A lysine on a helix, with hydrophobic side chains and glutamates close by, is the landmark of this site on the SSB domain of single-stranded DNA-binding protein from Xanthomonas axonopodis pv. citri. The binder is an antibody Fv. Structures and outcomes alike are computed rather than measured, with each edit judged by how a structure prediction model scores the interface.

Target: INKVILVGNLGNDPDTKYTQAGMAITRVSLATTSMRKDRDGNNQERTEWHRVVFFGKLGEIAGEYLRKGSQVYVEGELRYDKYTGQDGVEKYSTDIVANEMQMLG

Starting design: VH: QITLKESGPTLVKPTQTLTLTCTFSGFSLSTSGVLVSWIRQPPGKALEWLALILGDAIKFNNPSLKSRLTVTKDTSKNQVVLTMTNMDPVDTATYYCARERLRKGMGYWGQGTLVTVSS VL: DIQMTQSPSSLSTSVGDRVTITCRASQGIYNYLAWYQQKPGKAPKLLIYEASTLQSGVASRFSGSGSGTDFTFTISSLQPEDVATYFCQQDLSVSTTFGQGTKLEIK

This is the structural model for those sequences.
């Protein structure tokens, strides 16, 4: 099973592009924040950033309706890519390819 | 068991506004991720997508009809409502509501309601 | 908009025969394609989504294949209850579109 479920807030407005065939590809950066106590009992806030990609119909929906700060529920799957940067160094990316989305709040 | 049922007038005069209601049973529209579409089928012709609503605020209308269509949701009644203005005899069709899962097609359909537009 | 063209428009064949229906998209739609069966006076019934995935509860004699622009729907052995009109649908964009249908009859 390859399943990711996230609730978080967009860090920037969506970036929507289209393939030659006209398929929408919308990318967002999604922040999730958790609270943990340290050994002294103090609250520590930790924020994780996720790269989320929406394709096709869902890409059109996300691009039209999501904005910086939007709170969203996302279901999807992990996709890993390896590529060579302009500096010649191998780089790795992890994307969440969304299958479901709901605007919250 | 999930069911959908369209209700509304079956006869409408030209220029009048059509209001159709899709009522869900066995499923709550307050559940996230529910996409509801309205589709029509003129007698003997292909299906034509009209509009969709996802969640509370996400709405898209068929561009060829967009100014004529309004879709709203009433979560308390578990209903989705389509309003179509300035009806014309060419709008005579069977109207369906359907629930879909993205990329997985329209798995649940209402039985359809035939709307005839004539004077 | 993405136009969906089916072939043939009608087909008459015998019980037990293999049936093939094609659907062509006016532009690439990857595998964002569904197939439906519609009997007279009834709503469409989803048979196949994502070009080749059989919907739960649908008989295994139904299958689909293809990607890009050209798609094929097959009934491996025609049954009397399969008399219906069959439609394809592109599900790539919000403005989803349907094929004009193929009327299947038993001779």
């Amino acid at each position: 099973i390859n399943k990711v479920i996230l609730v978080g807030n967009l860090g920037n407005d969506p970036d929507t592009k289209y393939t030659q065939a006209g398929m929408a590809i919308t990318r967002v950066s999604l922040a999730t924040t958790s609270m943990r106590k340290d050994r002294d009992g103090n609250n520590q806030e930790r924020t994780e950033w996720h790269r989320v990609v929406f394709f096709g119909k869902l890409g059109e929906i996300a691009g039209e309706y999501l904005r910086k700060g939007s709170q969203v529920y996302v279901e999807g799957e992990l996709r890993y890519d390896k590529y060579t940067g302009q500096d010649g160094v191998e780089k790795y990316s992890t994307d969440i390819v969304a299958n479901e989305m709901q605007m919250l709040g | 068991q999930i069911t959908l049922k369209e209700s509304g007038p079956t006869l409408v005069k030209p220029t009048q506004t059509l209001t159709l209601t899709c009522t869900f049973s066995g499923f709550s529209l307050s559940t996230s991720g529910v996409l509801v579409s309205w589709i029509r089928q003129p007698p003997g012709k292909a299906l034509e997508w009209l509009a969709l609503i996802l969640g509370d605020a996400i709405k898209f209308n068929n561009p060829s009809l967009k100014s004529r269509l309004t879709v709203t949701k009433d979560t308390s009644k578990n209903q989705v409502v389509l309003t179509m203005t300035n009806m014309d005899p060419v709008d005579t069709a069977t109207y369906y509501c359907a629930r879909e899962r993205l990329r997985k097609g329209m798995g649940y359909w209402g039985q359809g309601t035939l709307v005839t537009v004539s004077s | 908009d993405i136009q969906m063209t089916q072939s043939p428009s009608s087909l008459s064949t015998s019980v037990g025969d293999r049936v093939t229906i094609t659907c062509r998209a006016s532009q690439g739609i990857y595998n964002y394609l569904a197939w439906y069966q519609q009997k007279p006076g009834k709503a469409p019934k989803l048979l196949i989504y994502e070009a080749s995935t059989l919907q739960s509860g649908v008989a295994s004699r139904f299958s689909g294949s293809g990607s890009g622009t050209d798609f094929t729907f097959t009934i491996s052995s025609l049954q009397p209850e399969d008399v219906a009109t069959y439609f394809c649908q592109q599900d790539l964009s919000v403005s989803t579109t349907f094929g004009q249908g193929t009327k299947l009859e038993i001779k």

Numbering is sequential along each chain. Binder residues are marked heavy-chain or light-chain, and unmarked residues are the target's. Initially the lysine, K57, forms salt bridges with heavy-chain E100 and light-chain D91, while the second heavy-chain loop covers I61 and Y65.

## Round 1: Serine to arginine

What does light-chain S93R do? It brings a slight predicted gain and is kept. The serine only grazes K57 and E60, whereas arginine forms a salt bridge with E60, which may outweigh the hydrogen bond lost between light-chain Y30 and T19.

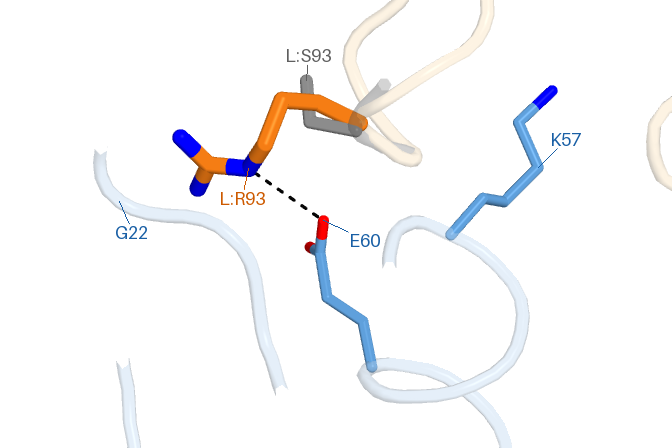
Light-chain S93R near G22, K57 and E60, with the old side chain gray, the new one orange and target residues blue. Dashes in these pictures mark polar contacts in a single prediction; the text goes by what most predictions agree on, which may be fewer bonds.

## Round 2: Two aromatic rings

How do heavy-chain L35F and L54Y fare? Predicted binding is stronger, and both carry forward. Heavy-chain position 35, previously without steady contact, now meets K57 and I61. The tyrosine keeps leucine's contact with I61, adds L58 and M101, and hydrogen-bonds to the M101 backbone. Fuller hydrophobic coverage plausibly compensates for light-chain D91 losing its salt bridge.

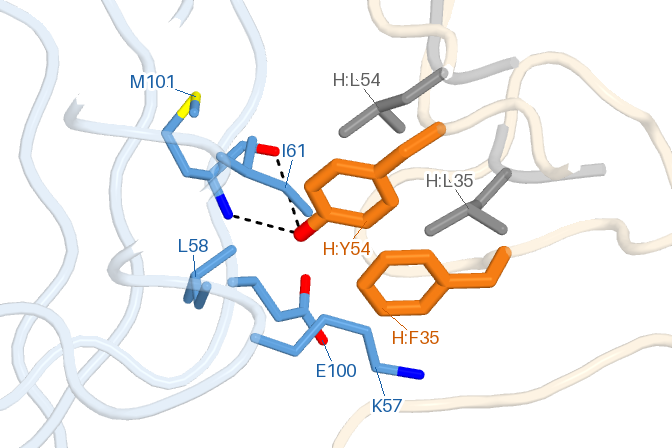
Heavy-chain L54Y and L35F beside K57, L58, I61 and M101.

## Round 3: Two hydroxyls

What follows from heavy-chain G33S and F60Y? The score is essentially unchanged, so the running best stands. The new hydroxyls hydrogen-bond to the target's E100 and E64 respectively, but heavy-chain Y54 slips off L58 and I61, perhaps cancelling the benefit.

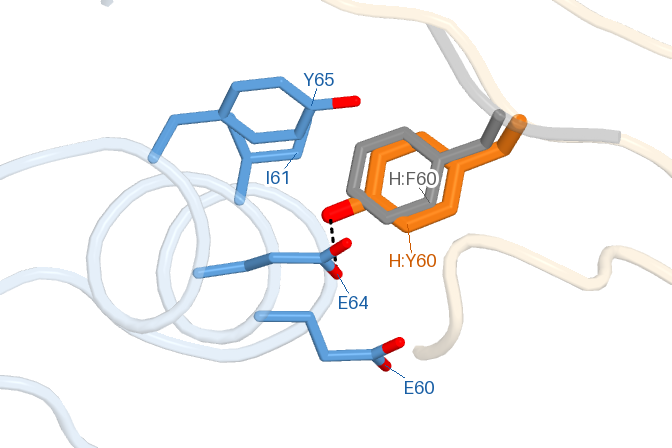
Heavy-chain F60Y beside I61, E64 and Y65.

## Round 4: Edits on both chains

What about heavy-chain I58L and F60N with light-chain R93Y? Predicted binding holds level, and none is kept. Both heavy-chain positions give up their packing on the helix. The tyrosine trades arginine's hydrogen bond to the G22 backbone for one to the A21 backbone, and new packing by heavy-chain S32 and A57 may make up the difference.

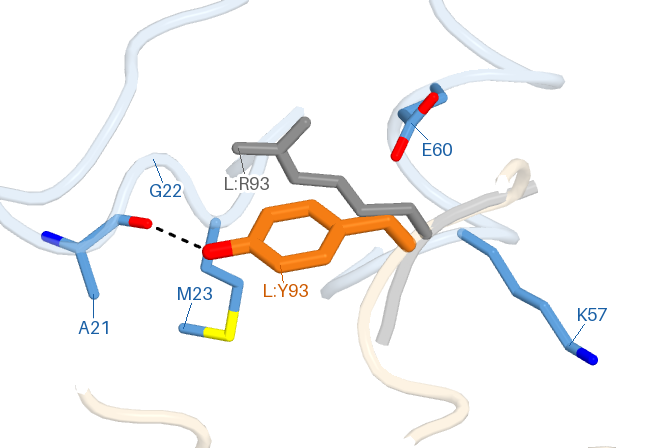
Light-chain R93Y near A21, G22 and M23.

## Round 5: Hydroxyls with a valine

What if heavy-chain G33S and F60Y return with light-chain L92V? The trio is slightly superior by the score and becomes the running best. Serine reaches E100, Q102 and the M101 backbone, while tyrosine again hydrogen-bonds to E64. Only the valine distinguishes this design from round 3, yet it touches M23 and the K57 backbone just as leucine does, so its own contacts don't explain the difference.

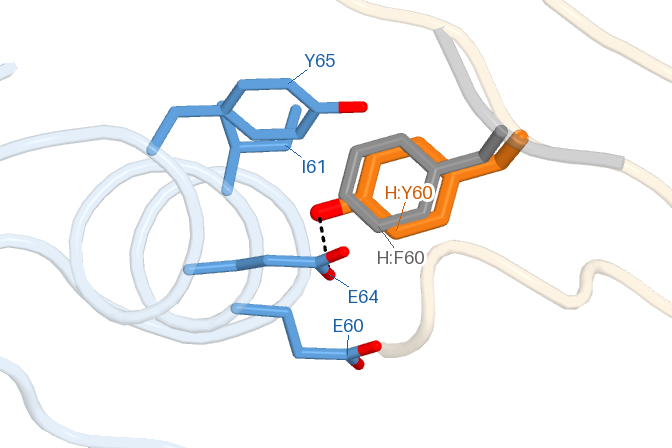
Heavy-chain F60Y with E60, I61, E64 and Y65.

## Round 6: Moving a charge

How does the design take heavy-chain Y54I with light-chain D91Q and V94E? The predicted loss is large, and the edits are dropped. No reliable pose emerges, so any explanation is tentative. Glutamate in place of the valine lying against E60 could cause repulsion, and isoleucine cannot supply tyrosine's hydrogen bond to M101.

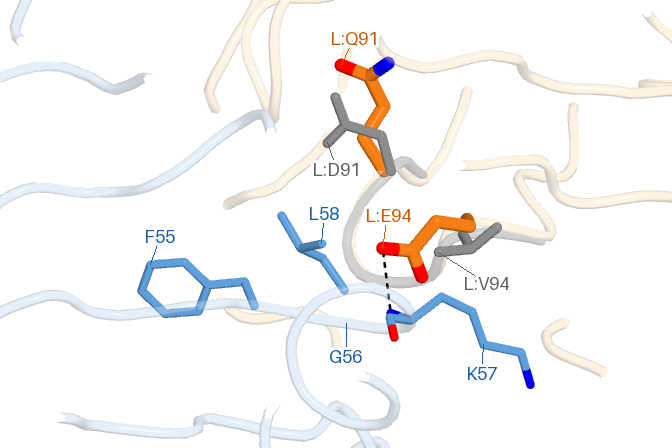
Light-chain V94E and D91Q near F55, G56, K57 and L58, with the old binder laid onto the new pose.

## Round 7: A ring and an amide

Do heavy-chain I58F and light-chain V94N shift the score? Hardly at all, and neither stays. Phenylalanine adds M101 to isoleucine's contacts, and asparagine adds hydrogen bonds to E60 and the K57 backbone. Packing lost by heavy-chain S33, and between heavy-chain Y60 and the target's Y65, may offset these additions.

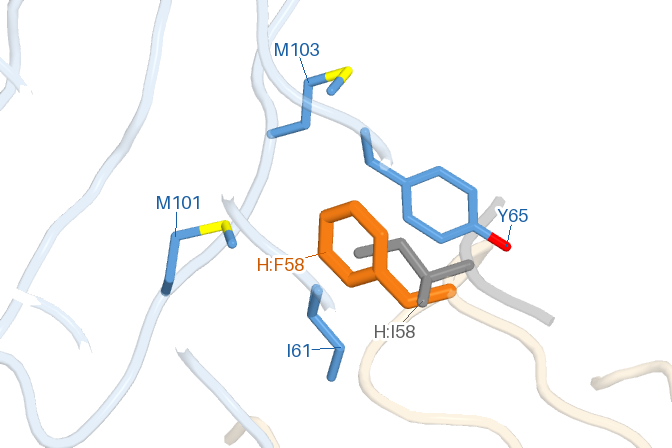
Heavy-chain I58F among I61, Y65, M101 and M103.

## Round 8: The same positions again

And heavy-chain I58Y with light-chain V94I? This pair is predicted to diminish binding and is discarded. The light-chain isoleucine reproduces valine's contacts. The tyrosine leaves M103 and hydrogen-bonds to E64, while heavy-chain Y60 loses its own bond to E64 and its packing on I61, suggesting that the tyrosines compete.

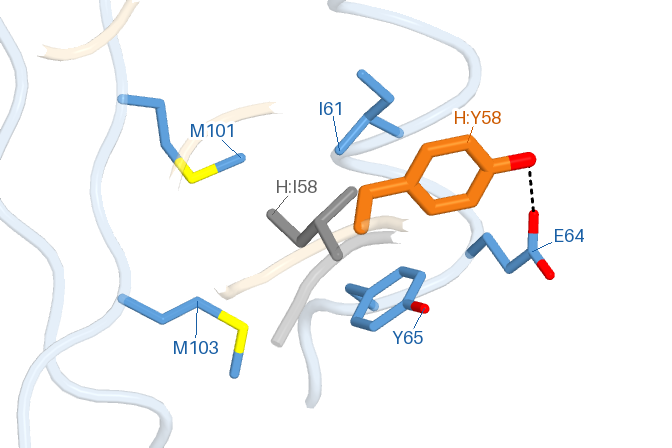
Heavy-chain I58Y near I61, E64, Y65 and M103.

## Round 9: Tyrosine to lysine

What does heavy-chain Y54K do alone? Predicted binding stays about the same, and tyrosine remains. Lysine gives up packing on L58 and I61 but preserves the hydrogen bond to the M101 backbone and forms a salt bridge with the target's E100. Charge pairing apparently can substitute for hydrophobic contact here.

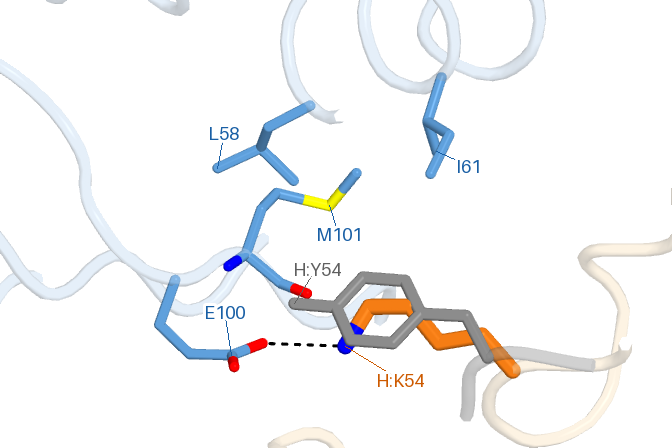
Heavy-chain Y54K beside L58, I61, E100 and M101.

## Round 10: Beside the contact residues

What comes of heavy-chain V34G and light-chain S95T? They are predicted to boost binding slightly and join the running best. Neither position steadily touches the target before or after, so direct contacts offer no explanation. Neighboring heavy-chain S33 switches its hydrogen bond from M101 to E100, which may reflect an adjusted loop.

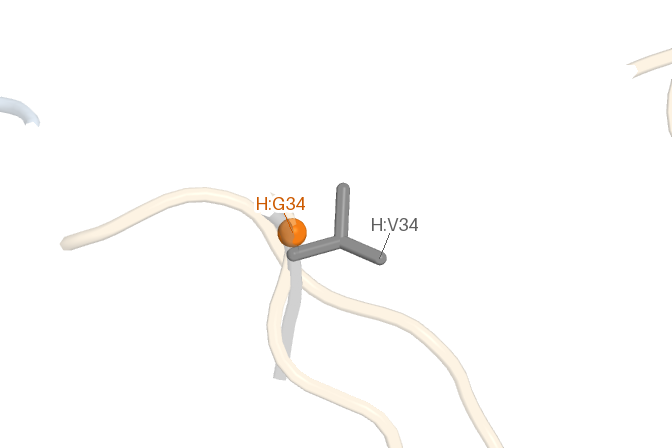
Heavy-chain V34G, with no target residue close enough to draw.

## Round 11: Light-chain neighbors

How do light-chain R93Y and V94N behave together? Predicted binding is far weaker, and both are rejected. They replace the arginine paired with E60 and the valine resting on K57, E60 and I61, but the new pose is too uncertain to read. Each edit appears earlier in a neutral combination, so context seems to matter.

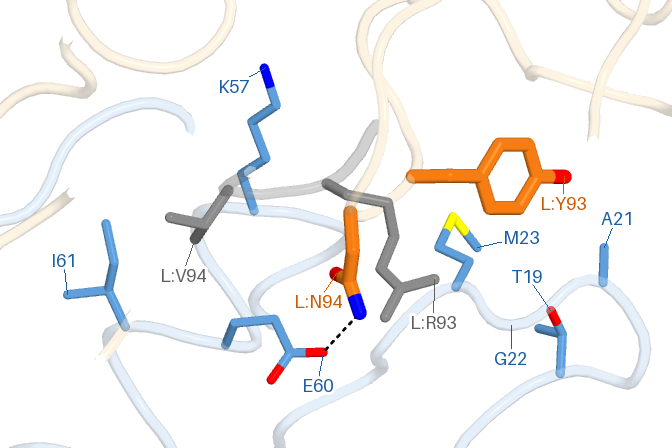
Light-chain R93Y and V94N near G22, M23, K57 and E60.

## Round 12: A ring on each chain

What happens with heavy-chain I58Y and light-chain G28F? The result is inferior by the score and is set aside. Phenylalanine rests on A21, which glycine only brushes, and tyrosine adds M101 packing and a hydrogen bond to the M103 backbone. Light-chain Y30 loses its packing on T19, but the contacts don't clearly account for the decline.

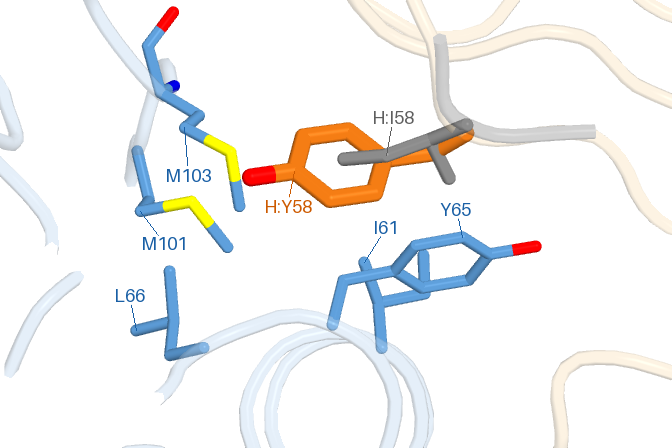
Heavy-chain I58Y among I61, Y65, M101 and M103.

## Round 13: Adjacent tyrosines

Where do light-chain R93Y and V94Y lead? To roughly the same score, leaving the running best in place. The salt bridge to E60 and valine's close fit on the helix both disappear. Light-chain Y93 instead engages A21, G22 and M23, and new heavy-chain contacts with the target's L58 and E100 may help compensate.

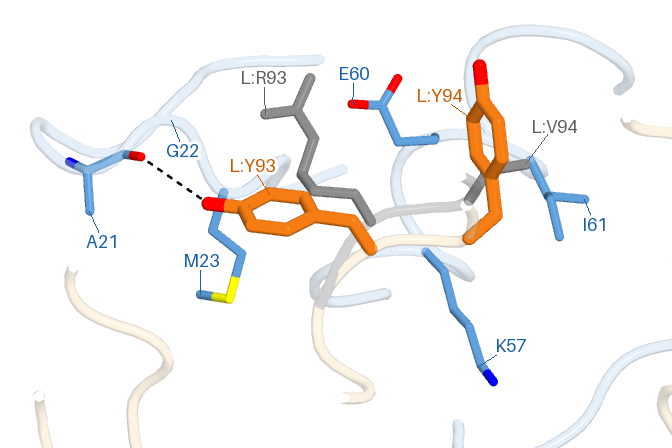
Light-chain R93Y and V94Y near A21, G22, M23, K57 and E60.

## Round 14: Serines and threonines

What is the effect of light-chain V94T, T95S and T96S? A predicted loss, so none carries forward. The latter two positions have no steady target contact either way. Light-chain T94 gains a hydrogen bond to E60 but loses I61, possibly a poor exchange for a nonpolar contact.

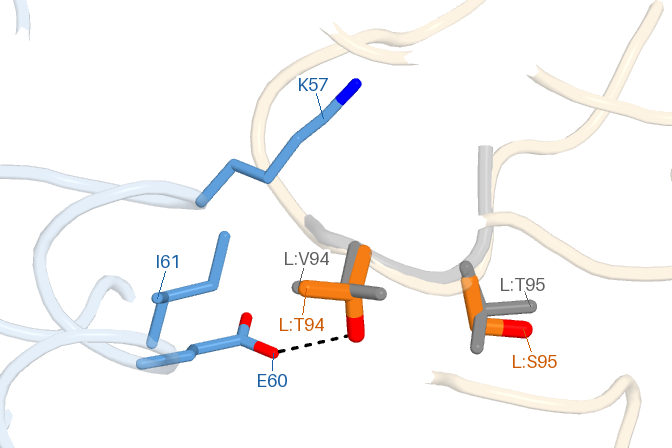
Light-chain V94T and T95S near K57, E60 and I61.

## Round 15: Glutamine and leucine

Does heavy-chain Y54Q with light-chain V92L make a difference? Predicted binding barely moves, and the pair is not retained. Glutamine leaves L58 and I61 but touches Q102 and hydrogen-bonds to the M101 and M103 backbones, apparently another even trade. Leucine matches valine's contacts.

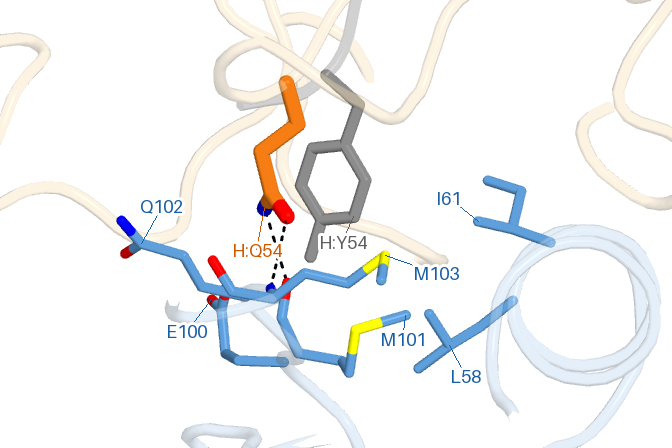
Heavy-chain Y54Q near L58, I61, M101, Q102 and M103.

## Round 16: Redistributing polarity

How about heavy-chain V36D and Y60F with light-chain V94T? Predicted binding is weaker, and the running best stands. Phenylalanine lacks the hydroxyl that bonds to E64, and threonine again trades I61 packing for a side-chain bond to E60. The aspartate has no steady target contact but might disturb the antibody's own packing. The individual effects cannot be separated.

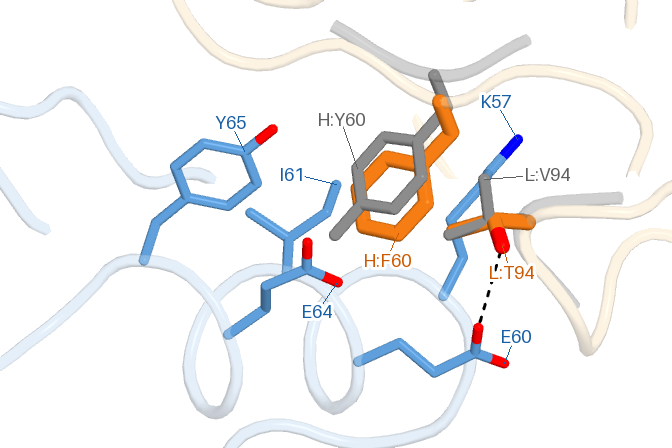
Heavy-chain Y60F and light-chain V94T beside E60, I61, E64 and Y65.

## Round 17: Three loops

What do heavy-chain Y60R and L102M with light-chain Y30F produce? They yield a predicted loss and are dropped. Arginine replaces aromatic packing with salt bridges to E60 and E64, methionine shifts from L58 toward E100, and phenylalanine loses the hydrogen bond to T19. Charges must shed water to pair, so the bridges may not repay what is lost.

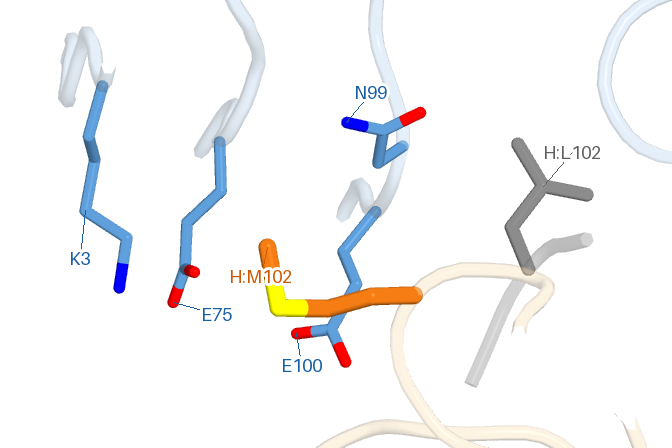
Heavy-chain L102M near K3, E75, N99 and E100, with the old binder laid onto the new pose.

## Round 18: Neutral side chains

How does the score respond to heavy-chain Y54S, E100L and R101N? It marks the design as inferior, and the edits go no further. Serine makes none of tyrosine's contacts, leucine cannot form the salt bridge to K57, and heavy-chain F35 leaves the helix. Asparagine's new hydrogen bond to the target's E100 seems insufficient compensation.

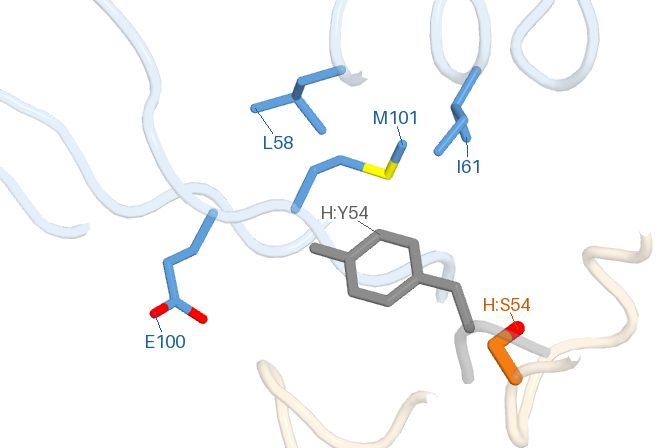
Heavy-chain Y54S beside L58, I61, E100 and M101.

## Round 19: Rings and an acid

What results from heavy-chain S33F and F35E with light-chain G28F? There is a slight predicted gain, and all three are kept. Heavy-chain F33 trades serine's hydrogen bond for packing across Y73, E100 and Q102. The new glutamate gives up ring packing and takes over the K57 salt bridge from heavy-chain E100, while light-chain F28 rests on A21. Any of these could contribute.

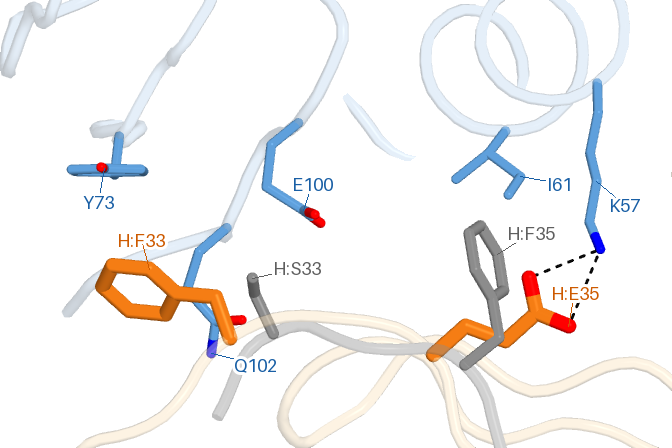
Heavy-chain S33F and F35E near K57, I61, Y73, E100 and Q102.

## What the predictions favor

The round 19 design is the overall best, with predicted binding far stronger than at the start.

Final design: VH: QITLKESGPTLVKPTQTLTLTCTFSGFSLSTSFGEVSWIRQPPGKALEWLALIYGDAIKYNNPSLKSRLTVTKDTSKNQVVLTMTNMDPVDTATYYCARERLRKGMGYWGQGTLVTVSS VL: DIQMTQSPSSLSTSVGDRVTITCRASQFIYNYLAWYQQKPGKAPKLLIYEASTLQSGVASRFSGSGSGTDFTFTISSLQPEDVATYFCQQDVRVTTTFGQGTKLEIK

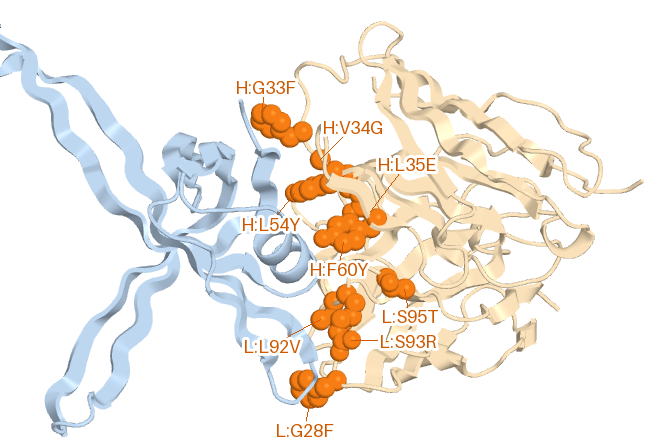
The whole final complex, target pale blue and binder pale orange, with side chains that differ from the start as orange spheres.

The predictions favor nonpolar cover over I61 and its helix neighbors, supplied by heavy-chain I58, heavy-chain Y60 and light-chain V94, with the tyrosine's hydroxyl reaching E64. K57 is best served by an acidic partner, at heavy-chain position 35 or 100, and a backbone hydrogen bond from light-chain position 92.

Heavy-chain position 54 appears to need a side chain that can hydrogen-bond to the M101 backbone, as tyrosine, lysine and glutamine all do. At the edges, the best design lays heavy-chain F33 on the strands and light-chain aromatics against A21 and M23. Arginine is slightly preferred to serine at light-chain position 93, although its partner varies between E60 and the backbone around A21.

Be wary of tyrosine at heavy-chain position 58 and threonine at light-chain position 94, which recur in predicted losses. The predictions also disfavor combinations that put an acid beside E60, remove the hydrogen bond from heavy-chain position 54, or pair light-chain R93Y with V94N. All these cautions come from grouped edits, so no single substitution carries the blame.